How can a small protein grip a surface that mixes exposed methionines and aromatic rings with charged side chains and stretches of loop backbone? That is the problem posed by this site on a flavodoxin-like domain-containing protein from Thermotogota. Every structure and binding effect described here is computed, and none is measured.

Target: MKTCILYAGKYGTTEHIAKMIQSKLGNDAVLINLTDQKKPDISAAERVVIGSGVYMGKARKEVRHFCKTRASELSSKRTALYLCCMENVEAEVEKYFQKAFPEAVLSKAIVHRRFPGALVRSQKEGWMTRAMFERMRQTNAERKEPVEQWVAAFVETITR

Starting minibinder, 91 residues: GVFMNENEQALFNRLKEIVKKKKSKYLEAVLELFIEFVRKTKIPPSTDEDDIFDMFLKFLQEKARKLKKDKKNNKPEIDELIDILAELNMM

In silico complex, binder last:
């Protein structure tokens, strides 16, 4: 099944999850970074996975804009959604999904799932970045969680 | 005060709400730093909230770098900025 995996993030975690999904789906899955390709051709895709990081309670603007302007096209495809965020309270995470995705897109998605944020360190190795991530790591109970198992469950759901 | 356009004001209001909800001890500091950022930064009028937030993070990072280079003992101020940066990136 031809699949497009569309994503936008800031620090690499959203891309990391996208690559794990692609690896489990195989060669029929194509990665598209919406910060690089804002108007991708998805006409041949039967399945579309859309992922975003969350910052200040909002998905990336590239993802929000794509879903808003392409909602009609997405309605004819098998869609699955993910957000990468530090927030893990279900009610709050659901608000993030409702703000990120038009109701028409969210309600028709096969599945929508939250993954932890801040799983991947910045490629920039300055003293400030190290200090910041150390503070985040001290408060991130999920930094050592088996994220691969959560991605596998997500992929199993969208491939049934 | 400082004049804020619609996008700057929207981001300021969201910062206040989120930092309050997290019960951060830095609420007042974050809001004061944002006001300083708007006052000192020539933000293009069409800049959306997402880009303004990225500019604000960069402003805080530069502020911490300048304090680090200063020969004064600025450790408490640098630690506060790093704590704030970590909190903002976890929201």
């Amino acid at each position: 099944m031809k699949t497009c995996i569309l994503y936008a993030g800031k620090y690499g975690t959203t891309e990391h999850i996208a690559k794990m999904i692609q690896s489990k789906l195989g060669n029929d899955a194509v990665l598209i970074n919406l910060t690089d390709q804002k108007k991708p051709d998805i006409s041949a895709a039967e399945r579309v996975v859309i992922g975003s990081g969350v910052y200040m309670g909002k998905a990336r603007k590239e993802v929000r804009h794509f879903c808003k302007t392409r909602a009609s096209e997405l309605s004819s495809k098998r869609t699955a959604l993910y957000l990468c965020c530090m927030e893990n309270v279900e009610a709050e995470v659901e608000k993030y999904f409702q703000k990120a995705f038009p109701e028409a897109v969210l309600s028709k998605a096969i599945v929508h799932r939250r993954f932890p944020g801040a799983l991947v360190r910045s490629q920039k190795e300055g003293w400030m970045t190290r200090a910041m991530f150390e503070r985040m790591r001290q408060t991130n109970a999920e930094r050592k969680e088996p994220v691969e198992q959560w991605v596998a469950a997500f992929v199993e759901t969208i491939t049934r | 005060g400082v004049f804020m356009n619609e996008n700057e004001q929207a981001l300021f209001n969201r910062l206040k709400e989120i930092v309050k909800k997290k019960k951060s001890k830095y609420l007042e500091a974050v809001l004061e730093l944002f006001i300083e950022f708007v006052r000192k930064t020539k933000i293009p009028p069409s800049t959306d909230e997402d880009d303004i937030f990225d500019m604000f993070l960069k402003f805080l990072q530069e502020k911490a770098r300048k304090l680090k280079k200063d020969k004064k003992n600025n450790k408490p101020e640098i630690d506060e900025l790093i704590d704030i940066l970590a909190e903002l990136n976890m929201m």

Each design adds mutations to the running best, initially the starting binder, and they carry forward only if that design takes its place. Residues belong to the binder unless labelled as the target's.

## Design 1

Q: Loop residue D48 forms a salt bridge with target K61, and K68 in helix 3 lies against target W127. Does D48A with K68L compromise recognition?

A: Yes, predicted recognition is compromised. L68 still meets target W127, but A48 has no lasting contact. The lost charge pair may be the cost, though neither mutation is tested alone.

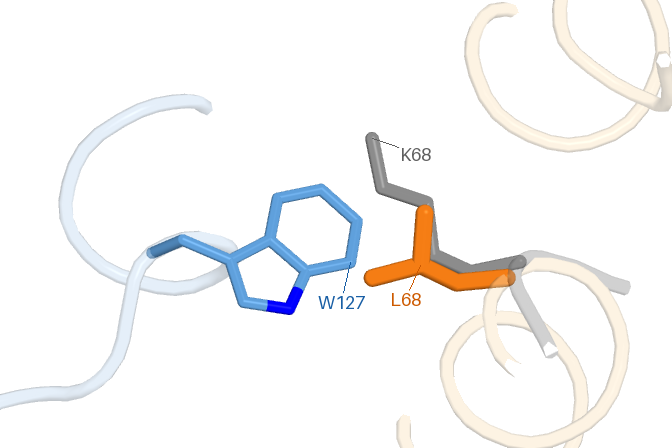
K68L beside target W127, with the old side chain gray, the new one orange and the target blue. Only one of the repeated predictions is pictured each time, with dashes for its possible hydrogen bonds; a bond that most other predictions lack is treated as absent in the text.

## Design 2

Q: I18 in helix 1 touches target M56, while L88 in helix 4 has no lasting target contact. Should I prioritize I18W with L88M?

A: Yes, predicted binding rises, and this becomes the running best. W18 covers target M56 and G57, while M88 packs against target M56 and makes a backbone hydrogen bond to it, which M91 gives up. R14 gains a bond to the backbone of target Y55. Together, the mutations seem to enclose this target loop more fully.

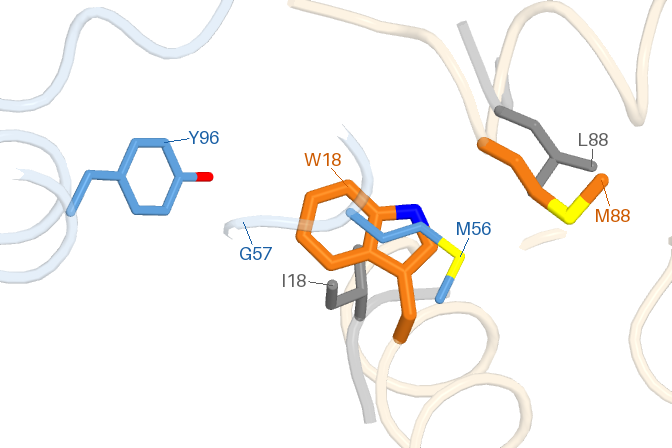
I18W and L88M with target M56, G57 and Y96.

## Design 3

Q: R14 in helix 1 hydrogen-bonds to the backbone of target Y55 and M56, close to target K58. D83 in helix 4 pairs with target R135. Would R14E with D83R make the binder better?

A: Probably not; it looks far worse in the prediction. Glutamate cannot donate arginine's hydrogen bonds, and R83 puts a positive charge beside target R135, which also loses its bridge to D79. Either charge reversal could be responsible.

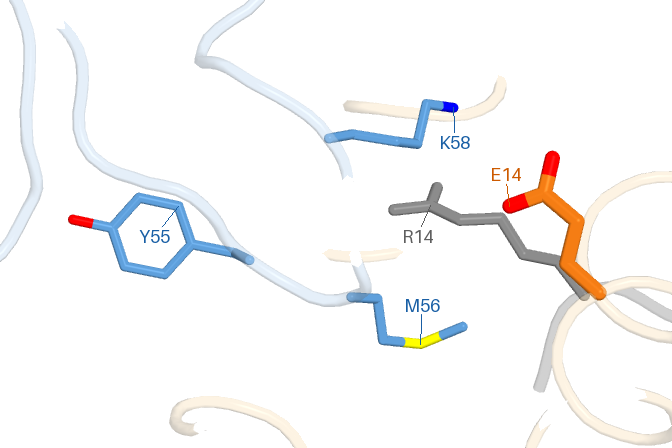
R14E with target Y55, M56 and K58.

## Design 4

Q: L15 in helix 1 rests against target M56, and D79 in helix 4 pairs with target R135. Would the L15F, D79E variant be a stronger or a weaker candidate?

A: Much weaker, the prediction suggests. Both residues keep their partners, and E79 adds a backbone hydrogen bond. However, the bonds from R14 to target Y55 and from M88 to target M56 disappear, so perhaps the bulkier ring disturbs the fit around that loop.

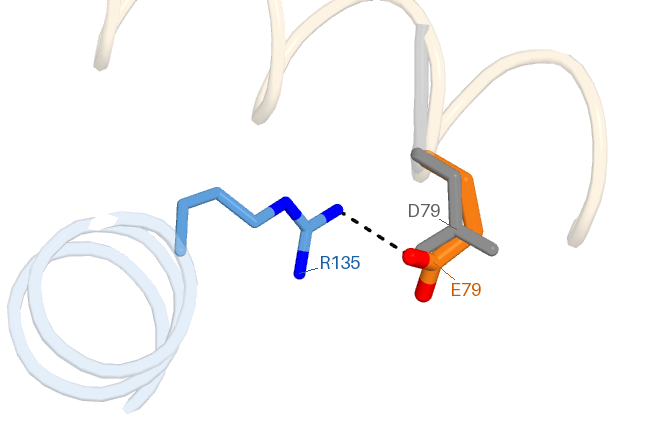
D79E with target R135.

## Design 5

Q: Near the bridge between D79 and target R135, I82 contacts target W127, M128, A131, M132 and R135. Does D79R with I82V raise, lower or preserve binding?

A: It lowers predicted binding. R79 finds no stable partner, and V82 reaches only target A131 and M132. Lost attraction and thinner hydrophobic packing may both contribute.

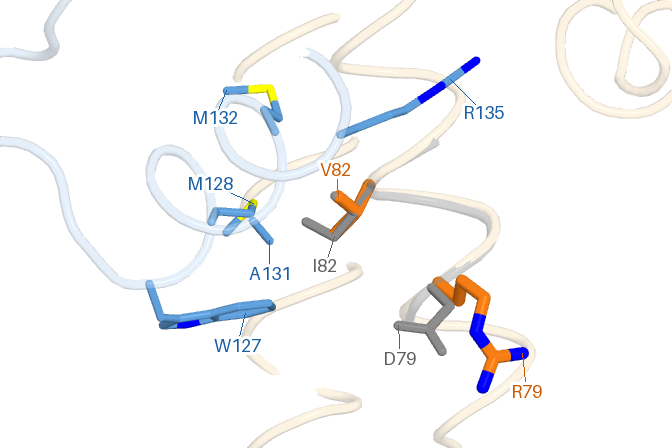
I82V and D79R with target W127, M128, A131, M132 and R135.

## Design 6

Q: In helix 4, A86 sits against target M132 and R135, and N89 hydrogen-bonds to target Y11. Does A86R with N89R compromise recognition?

A: Yes, predicted recognition suffers badly. The binder cannot be placed reliably, so its new contacts are unknown. Long, positive side chains plausibly fit poorly where small, neutral ones lie close to the target.

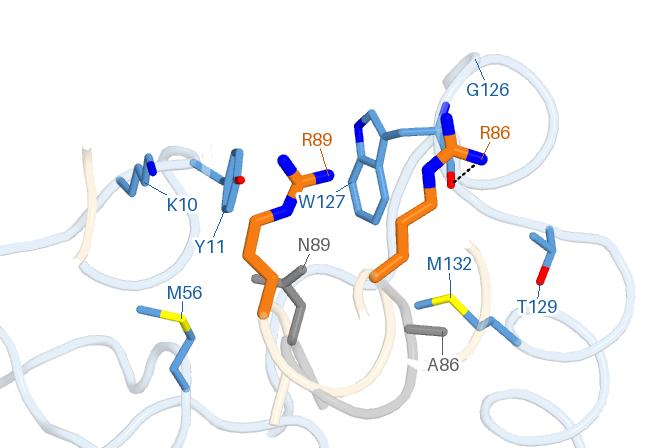
N89R and A86R with target residues including K10, Y11, W127 and M132.

## Design 7

Q: W18 covers target M56 and G57, and M90 in the binder's tail touches target M136. Should I prioritize W18I with M90L?

A: No, deprioritize it; predicted binding falls sharply. L90 keeps its partner, but I18 reaches only target M56. The bonds from R14 to target Y55 and from M88 to target M56 also go, hinting that tryptophan supports the contacts around it.

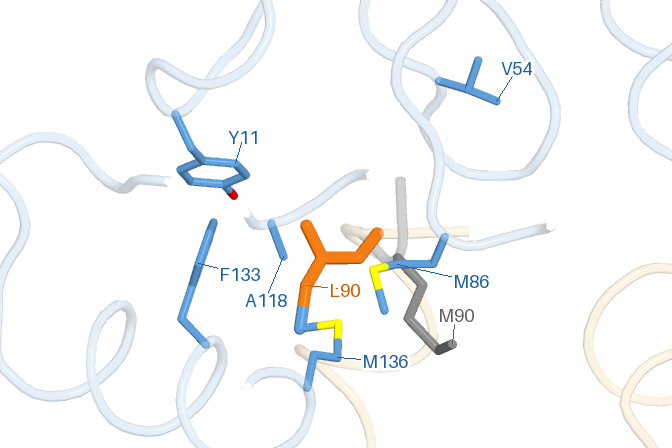
M90L with target Y11, V54, M86, A118, F133 and M136.

## Design 8

Q: W18 lies over target M56 and G57, while E49 in helix 3 only grazes target K58. Would W18F with E49K make the binder better?

A: Probably not; the modelled result is far worse. The binder shifts, F18 loses steady contact, and K49 bonds to the backbone of target M56 as R14 lets go. Lysine may compete for a loop that the smaller ring holds less well.

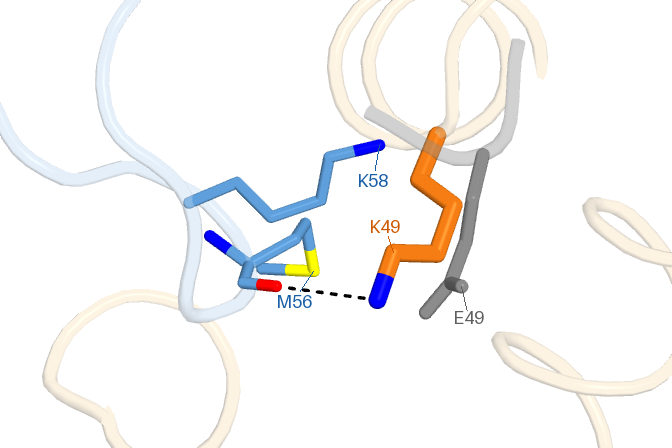
E49K with target M56 and K58, the old binder overlaid on the new pose.

## Design 9

Q: I82 spans a patch from target W127 to R135, and A86 touches target M132 and R135. Would the I82A, A86R variant be a stronger or a weaker candidate?

A: Far weaker, by prediction. A82 touches only target M128, and R86 presses against the like-charged target R135. Reduced packing and repulsion are both likely costs.

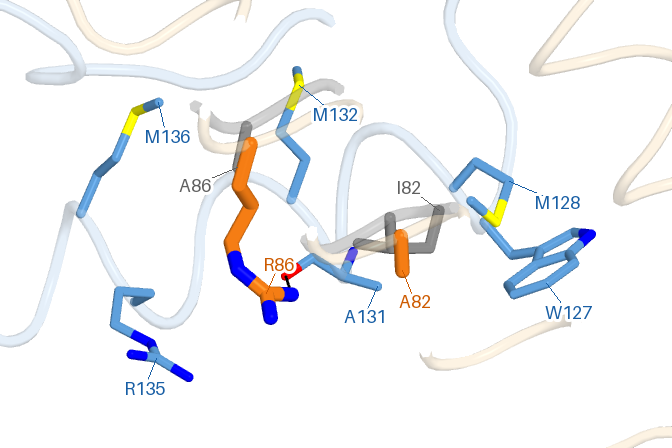
I82A and A86R with target W127, M128, A131, M132, R135 and M136.

## Design 10

Q: I52 in helix 3 has no regular target partner, whereas M88 packs against target M56 and bonds to its backbone. Does I52V with M88L raise, lower or preserve binding?

A: It lowers computed binding. Neither new residue holds the target, and R14 loses its bond to target Y55. Flexible, unbranched methionine may let the backbones approach, although V52 could also affect the binder's fold.

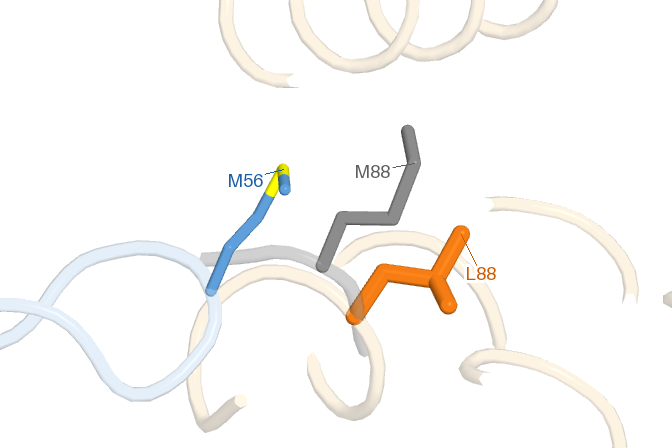
M88L with target M56.

## Design 11

Q: W18 contacts target M56 and G57, and D50 in helix 3 forms salt bridges with target K58 and R64. Does W18L with D50R compromise recognition?

A: Yes, modelled recognition is compromised. The binder moves, L18 disengages, and R50 lies on target Y55 near the positive target R60 and K124. R14 loses its hydrogen bonds to the loop. Removing both a broad ring and an acidic anchor probably unsettles the fit.

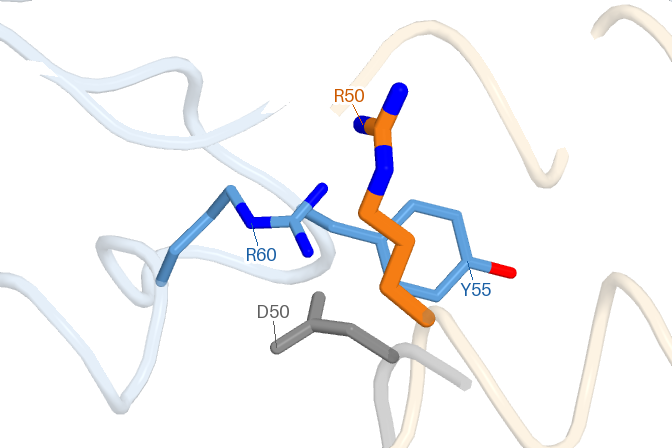
D50R with target Y55 and R60, the old binder overlaid on the new pose.

## Design 12

Q: E49 brushes target K58, while D50 pairs with target K58 and R64. Should I prioritize E49M with D50S?

A: No, expected binding falls steeply. In a shifted pose, M49 meets target M56, S50 hydrogen-bonds to target K10, and R14 again loses its bonds to the loop. This happens with W18 intact, suggesting that negative charge here helps position the binder.

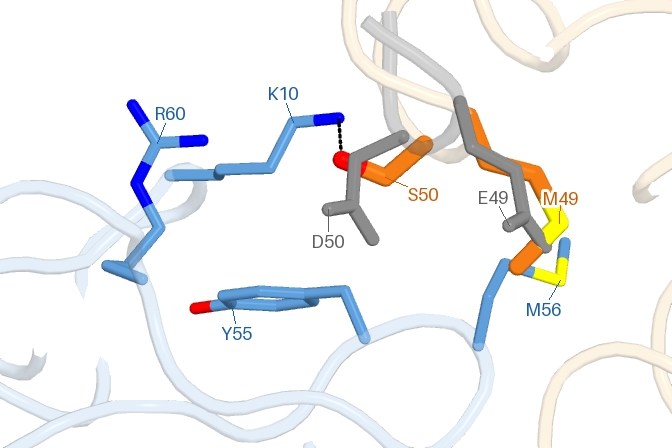
D50S and E49M with target K10, Y55, M56 and R60, the old binder overlaid on the new pose.

## Design 13

Q: In helix 3, A64 touches target M128 and K68 touches target W127. Would A64M with K68L make the binder better?

A: Probably not; it is predicted to be worse. Both contacts persist, but I78 and I82 lose target W127, and D50 loses its bridge to target K58. The new hydrophobic side chains may displace existing packing more than they add to it.

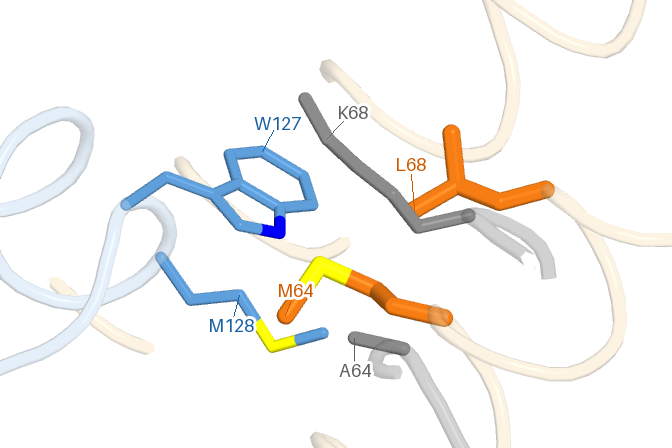
A64M and K68L with target W127 and M128.

## Design 14

Q: L57 in helix 3 skims target K10 and Y11. The terminal M91 contacts target Y11, Y55, G117 and F133 and bonds to the backbone of target M86. Would the L57V, M91G variant be a stronger or a weaker candidate?

A: Stronger, the prediction suggests, and it becomes the running best. V57 remains marginal, while the G91 backbone hydrogen-bonds to target Y96 and the backbone of target V54. Glycine probably lets the tail settle closer, though a contribution from V57 cannot be excluded.

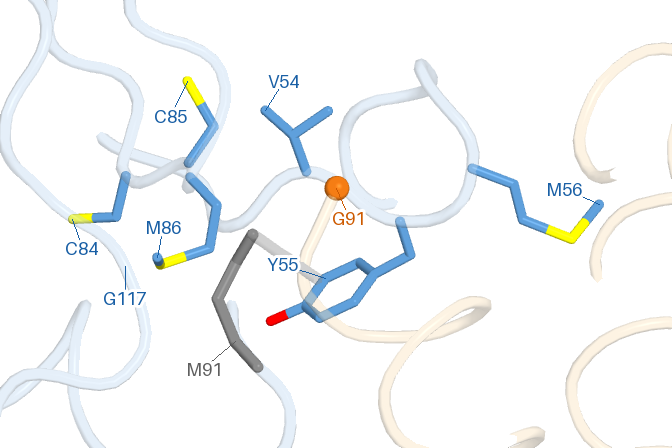
M91G with target residues including V54, Y55, M86 and G117.

## Design 15

Q: F3, in the opening loop, has no lasting target contact, while R14 bonds to the backbone of target Y55 and M56. Does F3K with R14S raise, lower or preserve binding?

A: It lowers predicted binding. K3 finds no partner, and S14 scarcely reaches target M56. As in design 3, arginine's reach and hydrogen bonds seem to outweigh its closeness to the positive target K58.

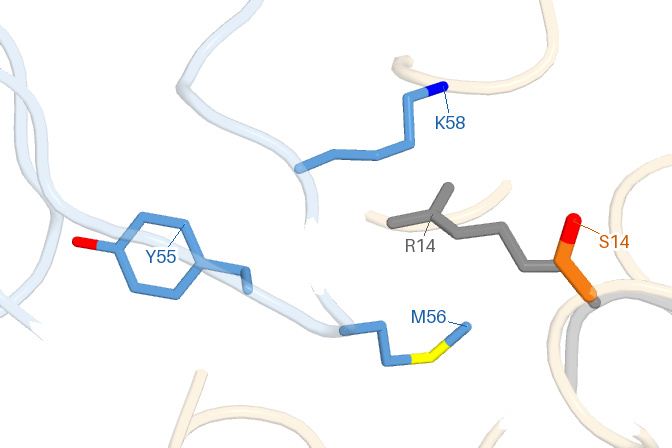
R14S with target Y55, M56 and K58.

## Design 16

Q: Neither V30 in helix 2 nor L60 in helix 3 consistently touches the target. Does V30A with L60I compromise recognition?

A: Yes, predicted recognition is severely compromised. Neither new residue engages the target, so direct contacts do not explain this. Elsewhere some contacts form, but R14, L15 and K21 lose their links to target Y55, M56 and E92, respectively. Altered packing within the binder may move its helices.

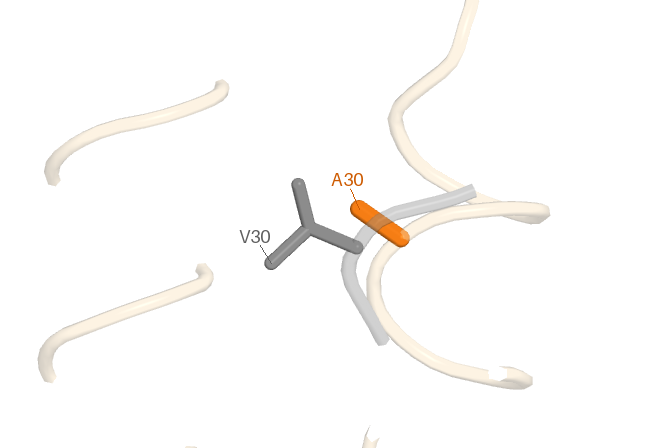
V30A, the old binder overlaid on the new pose, with no target residue near enough to draw.

## What the predictions favor

The overall best is design 14, which carries I18W, L57V, L88M and M91G. Its modelled interface is confident, and it is predicted to be far better than the start.

Final sequence: GVFMNENEQALFNRLKEWVKKKKSKYLEAVLELFIEFVRKTKIPPSTDEDDIFDMFVKFLQEKARKLKKDKKNNKPEIDELIDILAEMNMG

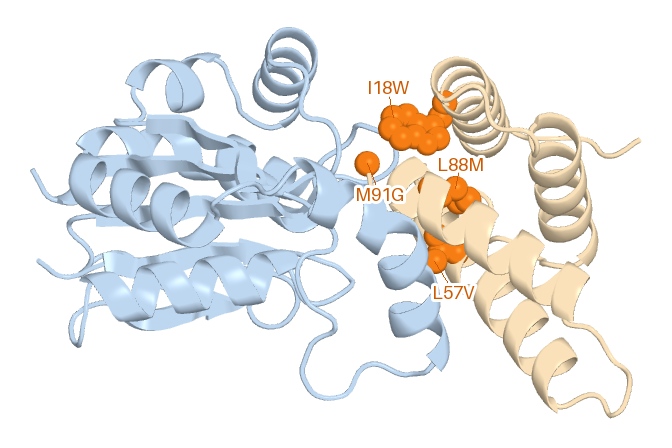
The final complex, with the target pale blue, the binder pale orange and side chains that differ from the start as orange spheres.

Because the mutations come in pairs, preferences at single positions are inferences. Around target M56, the predictions favor a hydrophobic enclosure of L15, a broad W18 and a flexible M88. They also favor hydrogen bonds to the nearby target backbone, made by the long R14 side chain and the backbones of M88 and a small G91. Against the target helix bearing M128 and M132, they favor a full-sized hydrophobe at binder position 82 and a small residue at 86, with neutral, polar N89 facing target Y11.

Acids suit the target's positive charges: D48 by target K61, D50 by target K58 and R64, and D79 and D83 by target R135. The predictions argue against removing or reversing these charges, shrinking R14, W18 or I82, adding bulk at 15, 64 or 86, and disturbing the binder's internal packing.